Side-chain changes in a minibinder against uridine kinase

The target was uridine kinase from Legionellaceae: MTILAVCGPIGSDFKGLSERCYSLLKQETTVLIDSSSFDSMELLLAAVENAQRDVIVFGPDIFLEEKLRAKFDIKVFVEMDSDLCLSNYLKTFKSCAENLEQHLNDYFSLIQPLNEKIRFSAKFANLRRPQASSNDKLIDLLVDEKSKTLNKYQISLPRDMFWKPASQQQPTDSNKMVDSVECSKSEFNWDQ

The starting minibinder, and first template, was: SARFERRLEELYERMQRQMREVERRFRETGDVEEYERDFTEVEVGYWLAVKRAKEQEPEERRRQ

Backbone model:
């Protein structure tokens, strides 16, 4: 049994990397374990030890405790800068504009401090996956001259002229933005 | 065993060379999807090589 563990800060793509690795393998011989499916580290540790197959386990906090990380054969840490982690965190809220201050407060009070501990745990990784640098590609876009409209305009707050209430057909907010796309998170096919 | 540890070091160095090539191509192309695919393939290949080395080590150790 060989155990691959994938870790990264909250907001990074450690889950996506794990799923891609899993898709390259036969599911008959490998199990994919989401650490967030477990209520405690002891339950997660038991699941990993009793898997009887090769394991891909992922989670943001799986390198913090030696008892757990000592079981892993290969430890991958997905690196991602704090600003991109914040950006990705905010993207999980479909209508975040109205609650932006609350989301920022939650991030900086809860997520960022935890991410500092998580980033410190990267020292236990065998392999670090650098953030894909988009700077070179961004530089090419800027040089491409169109003088990117990104530089020429500012995001204007909604202007009253655009929002003529009388002529709008249906500026509905509740129409497509249900916060919880997953009311069915209750599909716990587990036990009791 | 010293032989097993040397084998693991060789596998790690090989993986590191492959990863440097993956990063070099990404710097030249900027293709994020290709980079993510190539990184994943190297990682899985490295993991499978470590798995084979582990499967051989317990048998060799019992023989000693």
């Amino acid at each position: 049994m060989t155990i691959l563990a994938v870790c990264g800060p909250i907001g990074s793509d450690f889950k996506g990397l794990s799923e891609r690795c899993y898709s390259l393998l036969k599911q008959e011989t490998t199990v994919l374990i989401d650490s967030s499916s477990f209520d405690s580290m002891e339950l997660l540790l038991a699941a990993v030890e009793n898997a009887q197959r090769d394991v891909i386990v992922f989670g943001p906090d799986i390198f913090l405790e030696e008892k757990l990380r000592a079981k892993f054969d290969i430890k991958v840490f997905v690196e991602m800068d704090s600003d991109l982690c914040l950006s990705n965190y905010l993207k999980t809220f479909k209508s975040c504009a109205e609650n932006l201050e609350q989301h920022l407060n939650d991030y900086f009070s809860l997520i960022q401090p935890l991410n500092e501990k998580i980033r410190f745990s990267a020292k236990f990784a065998n392999l670090r996956r650098p953030q894909a640098s988009s700077n070179d590609k961004l530089i090419d876009l800027l040089v491409d001259e169109k003088s990117k409209t990104l530089n020429k305009y500012q995001i204007s707050l909604p202007r009253d002229m655009f929002w003529k209430p009388a002529s709008q057909q249906q500026p509905t907010d509740s129409n497509k933005m249900v916060d919880s796309v997953e009311c069915s998170k209750s599909e716990f096919n587990w036990d009791q | 065993s010293a032989r097993f540890e040397r084998r693991l070091e060789e596998l790690y160095e090989r993986m590191q060379r492959q990863m440097r090539e993956v990063e070099r191509r990404f710097r030249e192309t900027g293709d994020v999807e290709e980079y993510e695919r190539d990184f994943t393939e190297v990682e899985v290949g490295y993991w499978l090589a470590v798995k084979r080395a582990k499967e051989q080590e317990p048998e060799e150790r019992r023989r000693q």

All structures and binding effects described here were predicted by computation rather than measured in a laboratory.

Step 1. Changing binder tryptophan 47 to methionine was predicted to be strongly deleterious. From helix 2, the tryptophan had covered a largely nonpolar target patch including Leu4, Leu25, Ile56 and Ile74. The variant could not be placed reliably on the target, so the cause remained uncertain. Trp47 stayed.

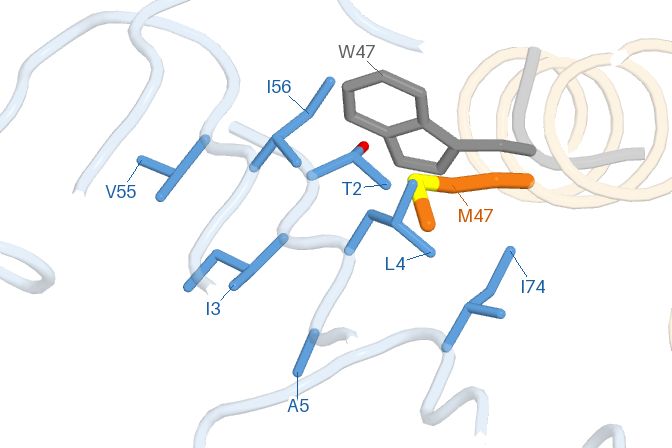
Tryptophan 47 to methionine, overlaid on the template's pose, with the old side chain gray, the new one orange and target residues, including Leu4, Ile56 and Ile74, blue. These views use one predicted model apiece and draw its polar contacts as dashes; the text goes by what most predictions agree on, which may be fewer bonds.

Step 2. Lysine 51 to tyrosine, in helix 2, was also predicted to be strongly deleterious. The lysine had rested against target Thr2 and formed a salt bridge with target Asp54. No dependable pose emerged, but an uncharged tyrosine cannot make that bridge, which may explain the loss.

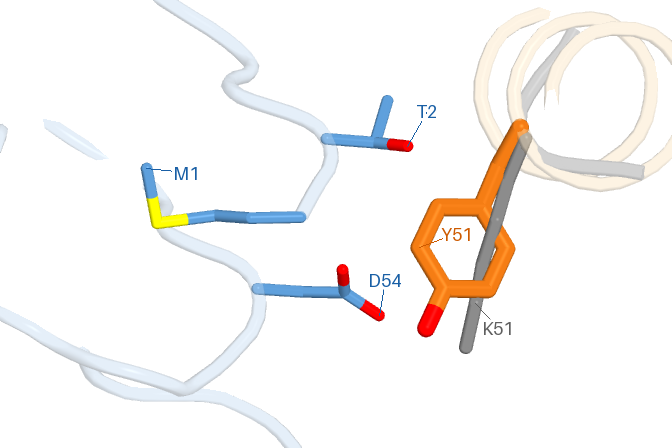
Lysine 51 to tyrosine, overlaid near target Met1, Thr2 and Asp54.

Step 3. For tyrosine 46 to leucine, in helix 2, the predicted effect was deleterious. The ring had lain against target Ile74. Hydrophobicity alone may not replace that broad surface, although the variant's placement was too uncertain to show what leucine did.

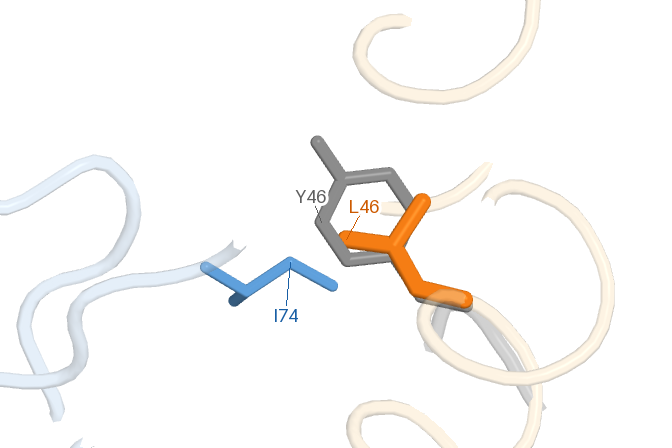
Tyrosine 46 to leucine, overlaid beside target Ile74.

Step 4. Tryptophan 47 to phenylalanine was predicted to be strongly beneficial, and the variant became the template. The binder shifted, and the smaller ring kept target Thr2, Leu4, Leu25, Asp54 and Ile74 while giving up Thr30, Val55 and Ile56. Phenylalanine probably let the helix settle more comfortably on this patch. Touching more of the target need not mean fitting it better.

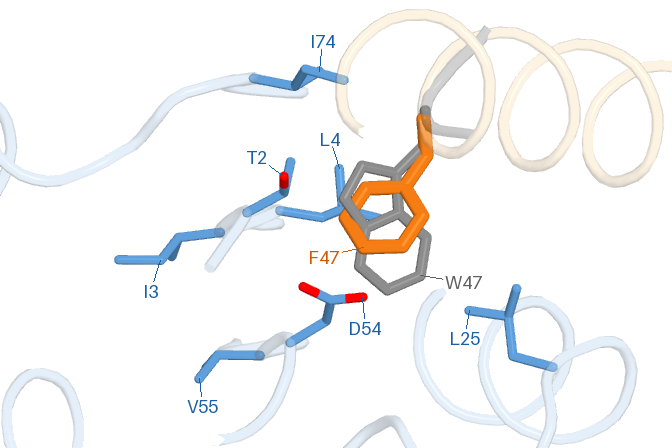
Tryptophan 47 to phenylalanine, among target Thr2, Leu4, Leu25, Asp54 and Ile74.

Step 5. In helix 1, tyrosine 12 to leucine was predicted to be deleterious. The tyrosine had leaned on target Asn126 and hydrogen-bonded to its backbone. Leucine made no lasting contact in the shifted pose, presumably because it is shorter and has no hydroxyl group.

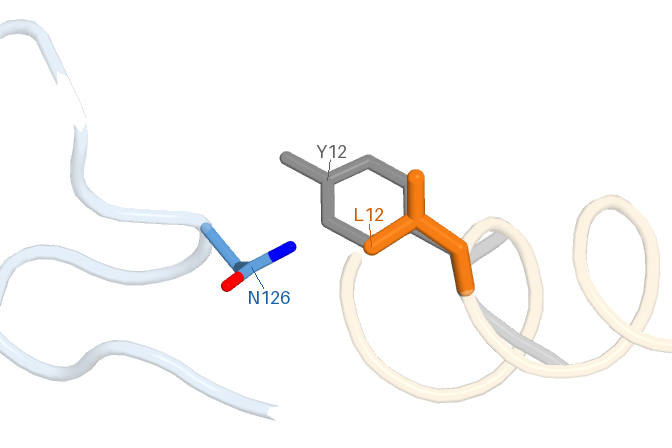
Tyrosine 12 to leucine, beside target Asn126.

Step 6. Arginine 25 to histidine, in helix 1, came out neutral in the prediction and was not carried forward. Neither side chain consistently reached the target. The binder moved and its Tyr35 lost a hydrogen bond to the backbone of target Pro130, at no evident net cost.

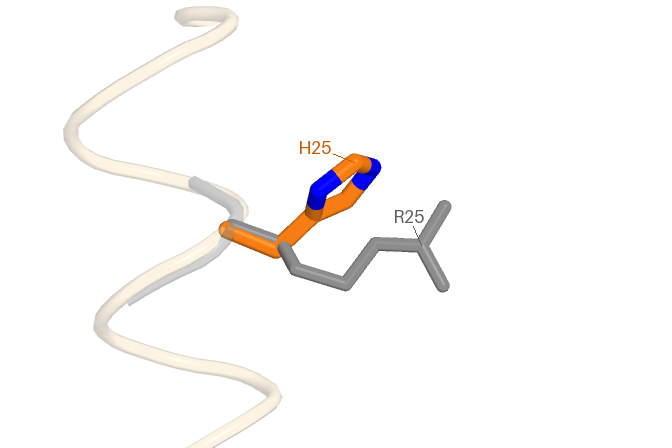
Arginine 25 to histidine, with no target residue close enough to draw.

Step 7. A deleterious effect was predicted for phenylalanine 39 to tyrosine, in helix 2. Phenylalanine had nestled against target Leu17, Leu127 and Arg129. Tyrosine hydrogen-bonded to the backbone of target Arg128 and touched Arg129 and Pro130, but left the leucines, while binder Glu43 lost target Leu4 and Cys21. The added hydroxyl apparently gained its hydrogen bond at the expense of more valuable nonpolar packing.

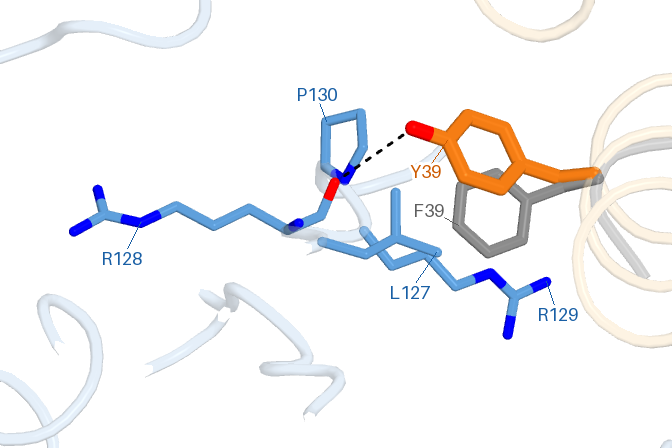
Phenylalanine 39 to tyrosine, alongside target Leu127, Arg128, Arg129 and Pro130.

Step 8. Tyrosine 46 to valine was predicted to be strongly deleterious. Valine kept target Ile74 and added Leu127, but the pose shifted. Despite new helix 1 contacts, binder Tyr12 lost its hydrogen bond to target Asn126, and binder Phe39 left target Leu17 and Leu127. The short, branched side chain may have seated the helix poorly, with consequences elsewhere.

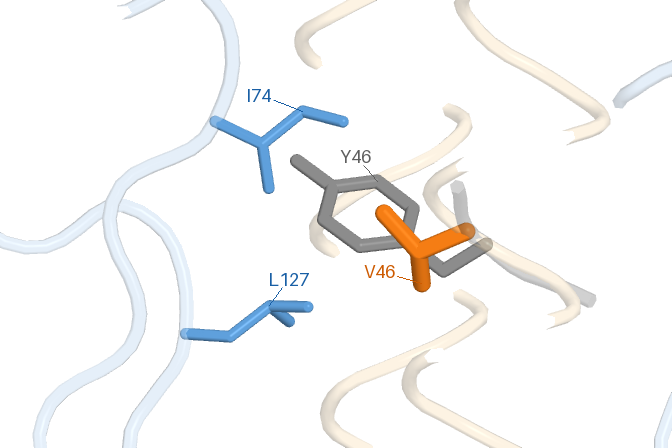
Tyrosine 46 to valine, near target Ile74 and Leu127.

Step 9. The prediction for lysine 54 to tyrosine, in helix 2, was strongly deleterious. The lysine had formed a salt bridge with target Asp73 and a hydrogen bond to the backbone of target Met1. The variant had no trustworthy pose, but as at position 51, losing a charge pair was a plausible cause.

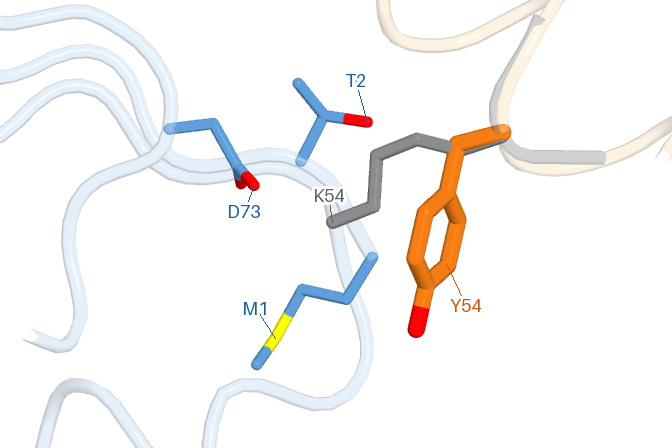
Lysine 54 to tyrosine, overlaid near target Met1, Thr2 and Asp73.

Step 10. Valine 42 to leucine, in helix 2, was predicted to be neutral, leaving the template unchanged. Neither residue held a target contact. As the pose adjusted, binder Glu23 reached target Pro130, and target Leu127 exchanged binder Phe39 for Tyr46. These gains and losses may have cancelled.

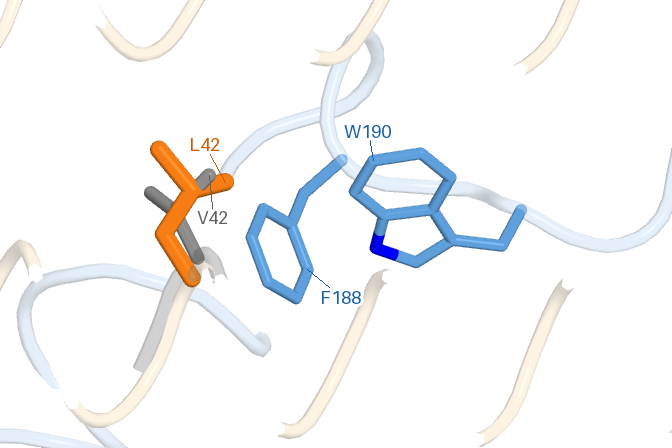
Valine 42 to leucine, with target Phe188 and Trp190.

Step 11. Proline 58 to glutamate, late in helix 2, was predicted to be beneficial and entered the template. Neither residue engaged the target, although the shifted pose brought binder Arg14 and Met15 against target Trp190, and binder Gln18 against target Phe188. Proline lacks the backbone amide hydrogen that helices use, so its removal may have helped indirectly by steadying the helix.

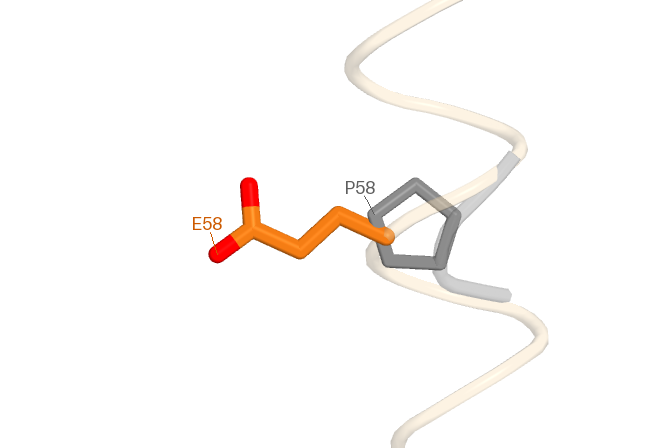
Proline 58 to glutamate, with no target residue within drawing range.

Step 12. No appreciable effect was predicted for arginine 14 to isoleucine, in helix 1, and Arg14 stayed. Isoleucine still touched target Trp190 but lost arginine's hydrogen bond to the backbone of target Asn189. Neighbouring binder residues also parted from target Phe188 and Trp190, suggesting that this end of the target contributed little.

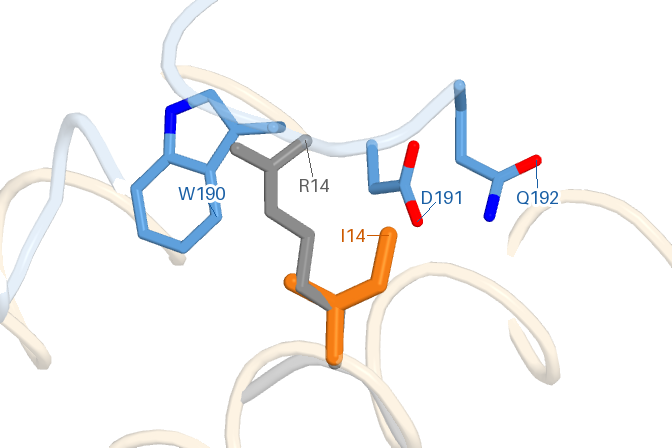
Arginine 14 to isoleucine, near target Trp190, Asp191 and Gln192.

Step 13. Phenylalanine 47 to isoleucine was predicted to be deleterious. The binder adopted a different pose, in which isoleucine kept target Leu4 but traded the ring's other partners for Leu17, Cys21 and Val76. A side chain branching so close to the backbone perhaps fitted the original patch poorly.

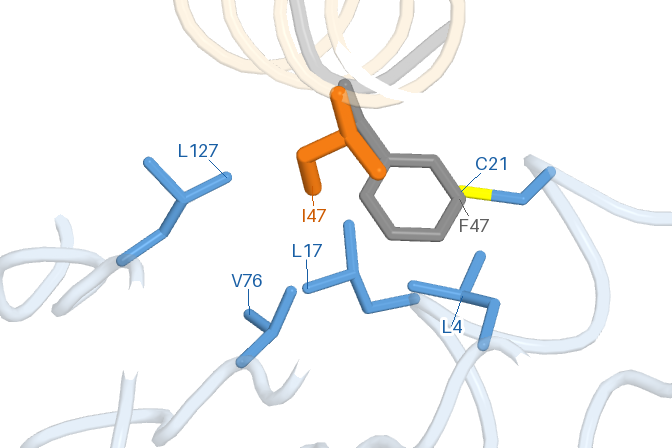
Phenylalanine 47 to isoleucine, among target Leu4, Leu17, Cys21 and Val76.

Step 14. For glutamate 43 to leucine, in helix 2, the prediction was beneficial, and this variant became the template. Both side chains lay against target Leu4, Cys21 and Val76. Burying a carboxylate among nonpolar groups is costly, so leucine probably filled the same space without that penalty. Meanwhile, target Arg129 lost its salt bridge with binder Glu36 and gained contact with binder Tyr35.

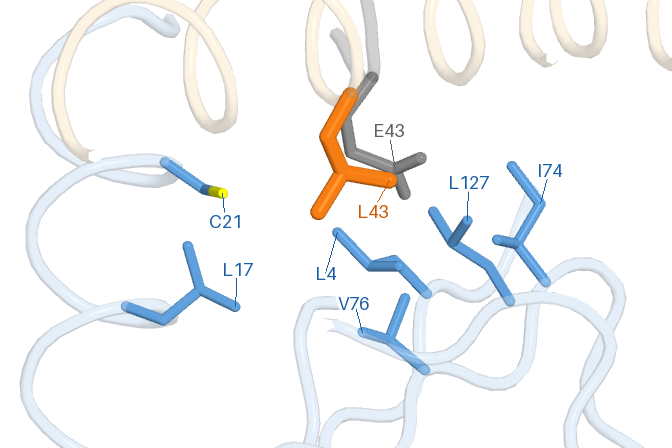
Glutamate 43 to leucine, facing target Leu4, Cys21 and Val76.

Step 15. Tyrosine 46 to arginine was predicted to be deleterious. Where the ring had rested on target Ile74, arginine only grazed Ile74 and Trp190, and a new contact between binder Phe47 and target Ile3 did not compensate. Taken with leucine and valine, this suggested a preference for tyrosine's flat ring.

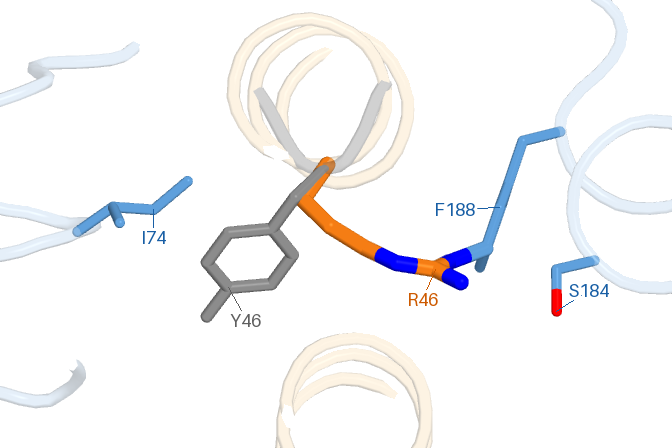
Tyrosine 46 to arginine, near target Ile74, Ser184 and Phe188.

Step 16. Leucine 11 to alanine, in helix 1, was predicted to be neutral and was not kept. The pose moved, but neither residue stayed in contact with the target, so the lost bulk was apparently dispensable.

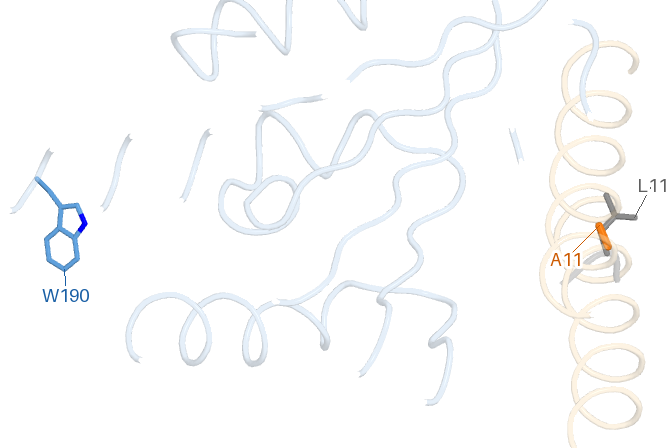
Leucine 11 to alanine, with target Trp190.

Step 17. A neutral outcome was likewise predicted for glutamate 9 to glutamine, in helix 1. Both residues lay outside the interface. Binder Glu36 gained a salt bridge with target Lys152 without evident advantage, and the template stood.

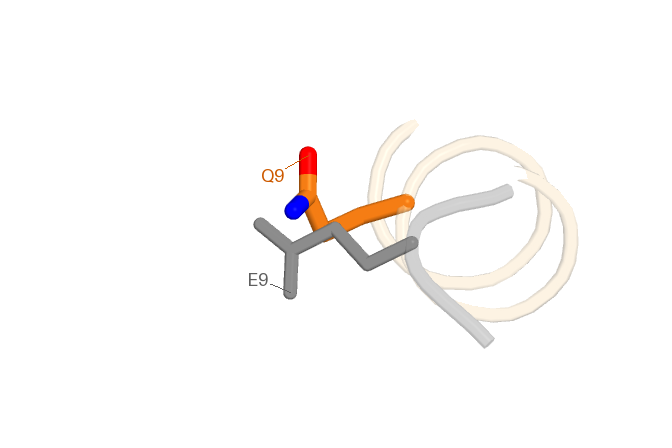
Glutamate 9 to glutamine, with no target residue near enough to show.

Step 18. Phenylalanine 47 to methionine was predicted to be neutral, so Phe47 remained. In a shifted pose, methionine kept target Thr2, Leu4 and Ile74, lost Leu25 and Asp54, and reached Ile56. Its flexible, unbranched chain seemingly stood in for the ring. The contacts did not explain why methionine had fared so poorly in step 1, although that template differed at positions 43 and 58.

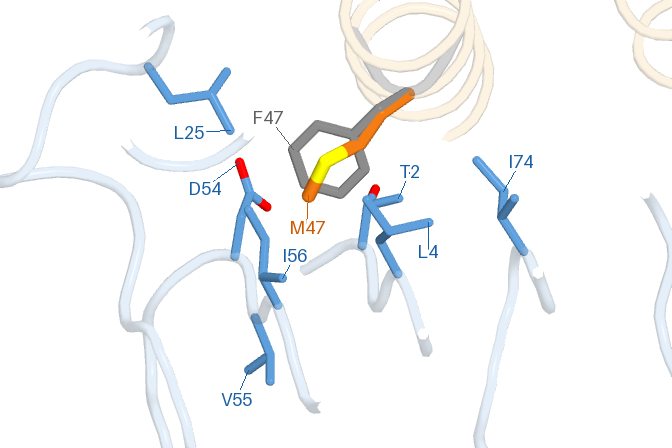
Phenylalanine 47 to methionine, among target Thr2, Leu4, Ile56 and Ile74.

The best design combined tryptophan 47 to phenylalanine, proline 58 to glutamate and glutamate 43 to leucine. Together these were predicted to be strongly beneficial relative to the start, and the interface was modelled with confidence. Its sequence was: SARFERRLEELYERMQRQMREVERRFRETGDVEEYERDFTEVLVGYFLAVKRAKEQEEEERRRQ

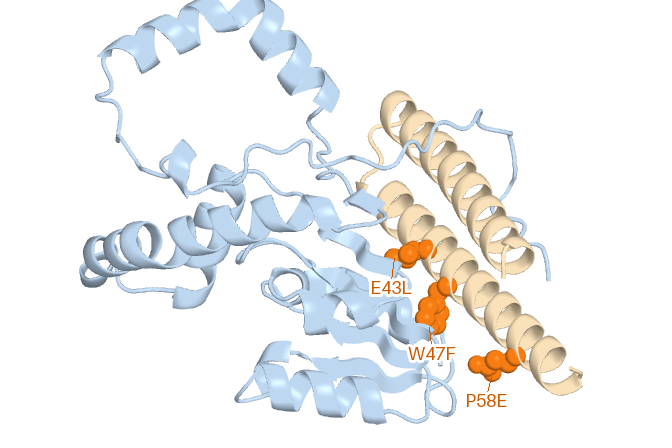
The final complex, with the target pale blue, the binder pale orange and the side chains that differ from the start as orange spheres.

Overall, the predictions favored a nonpolar face on binder helix 2, with Phe39 against target Leu17 and Leu127, Leu43 against target Leu4, Cys21 and Val76, and the Tyr46 ring against target Ile74. Position 47 preferred phenylalanine to bulkier tryptophan or branched isoleucine, with methionine tolerated only in the later template. Around this core, they favored polar anchors: binder Lys51 and Lys54 paired with target Asp54 and Asp73, and binder Tyr12 hydrogen-bonded to target Asn126.

The changes tried at binder positions 9, 11, 14, 25 and 42 mattered little. The predictions argued against adding a hydroxyl at 39, burying an acid at 43, removing the ring at 12 or 46, replacing either anchoring lysine with tyrosine, and leaving proline at 58.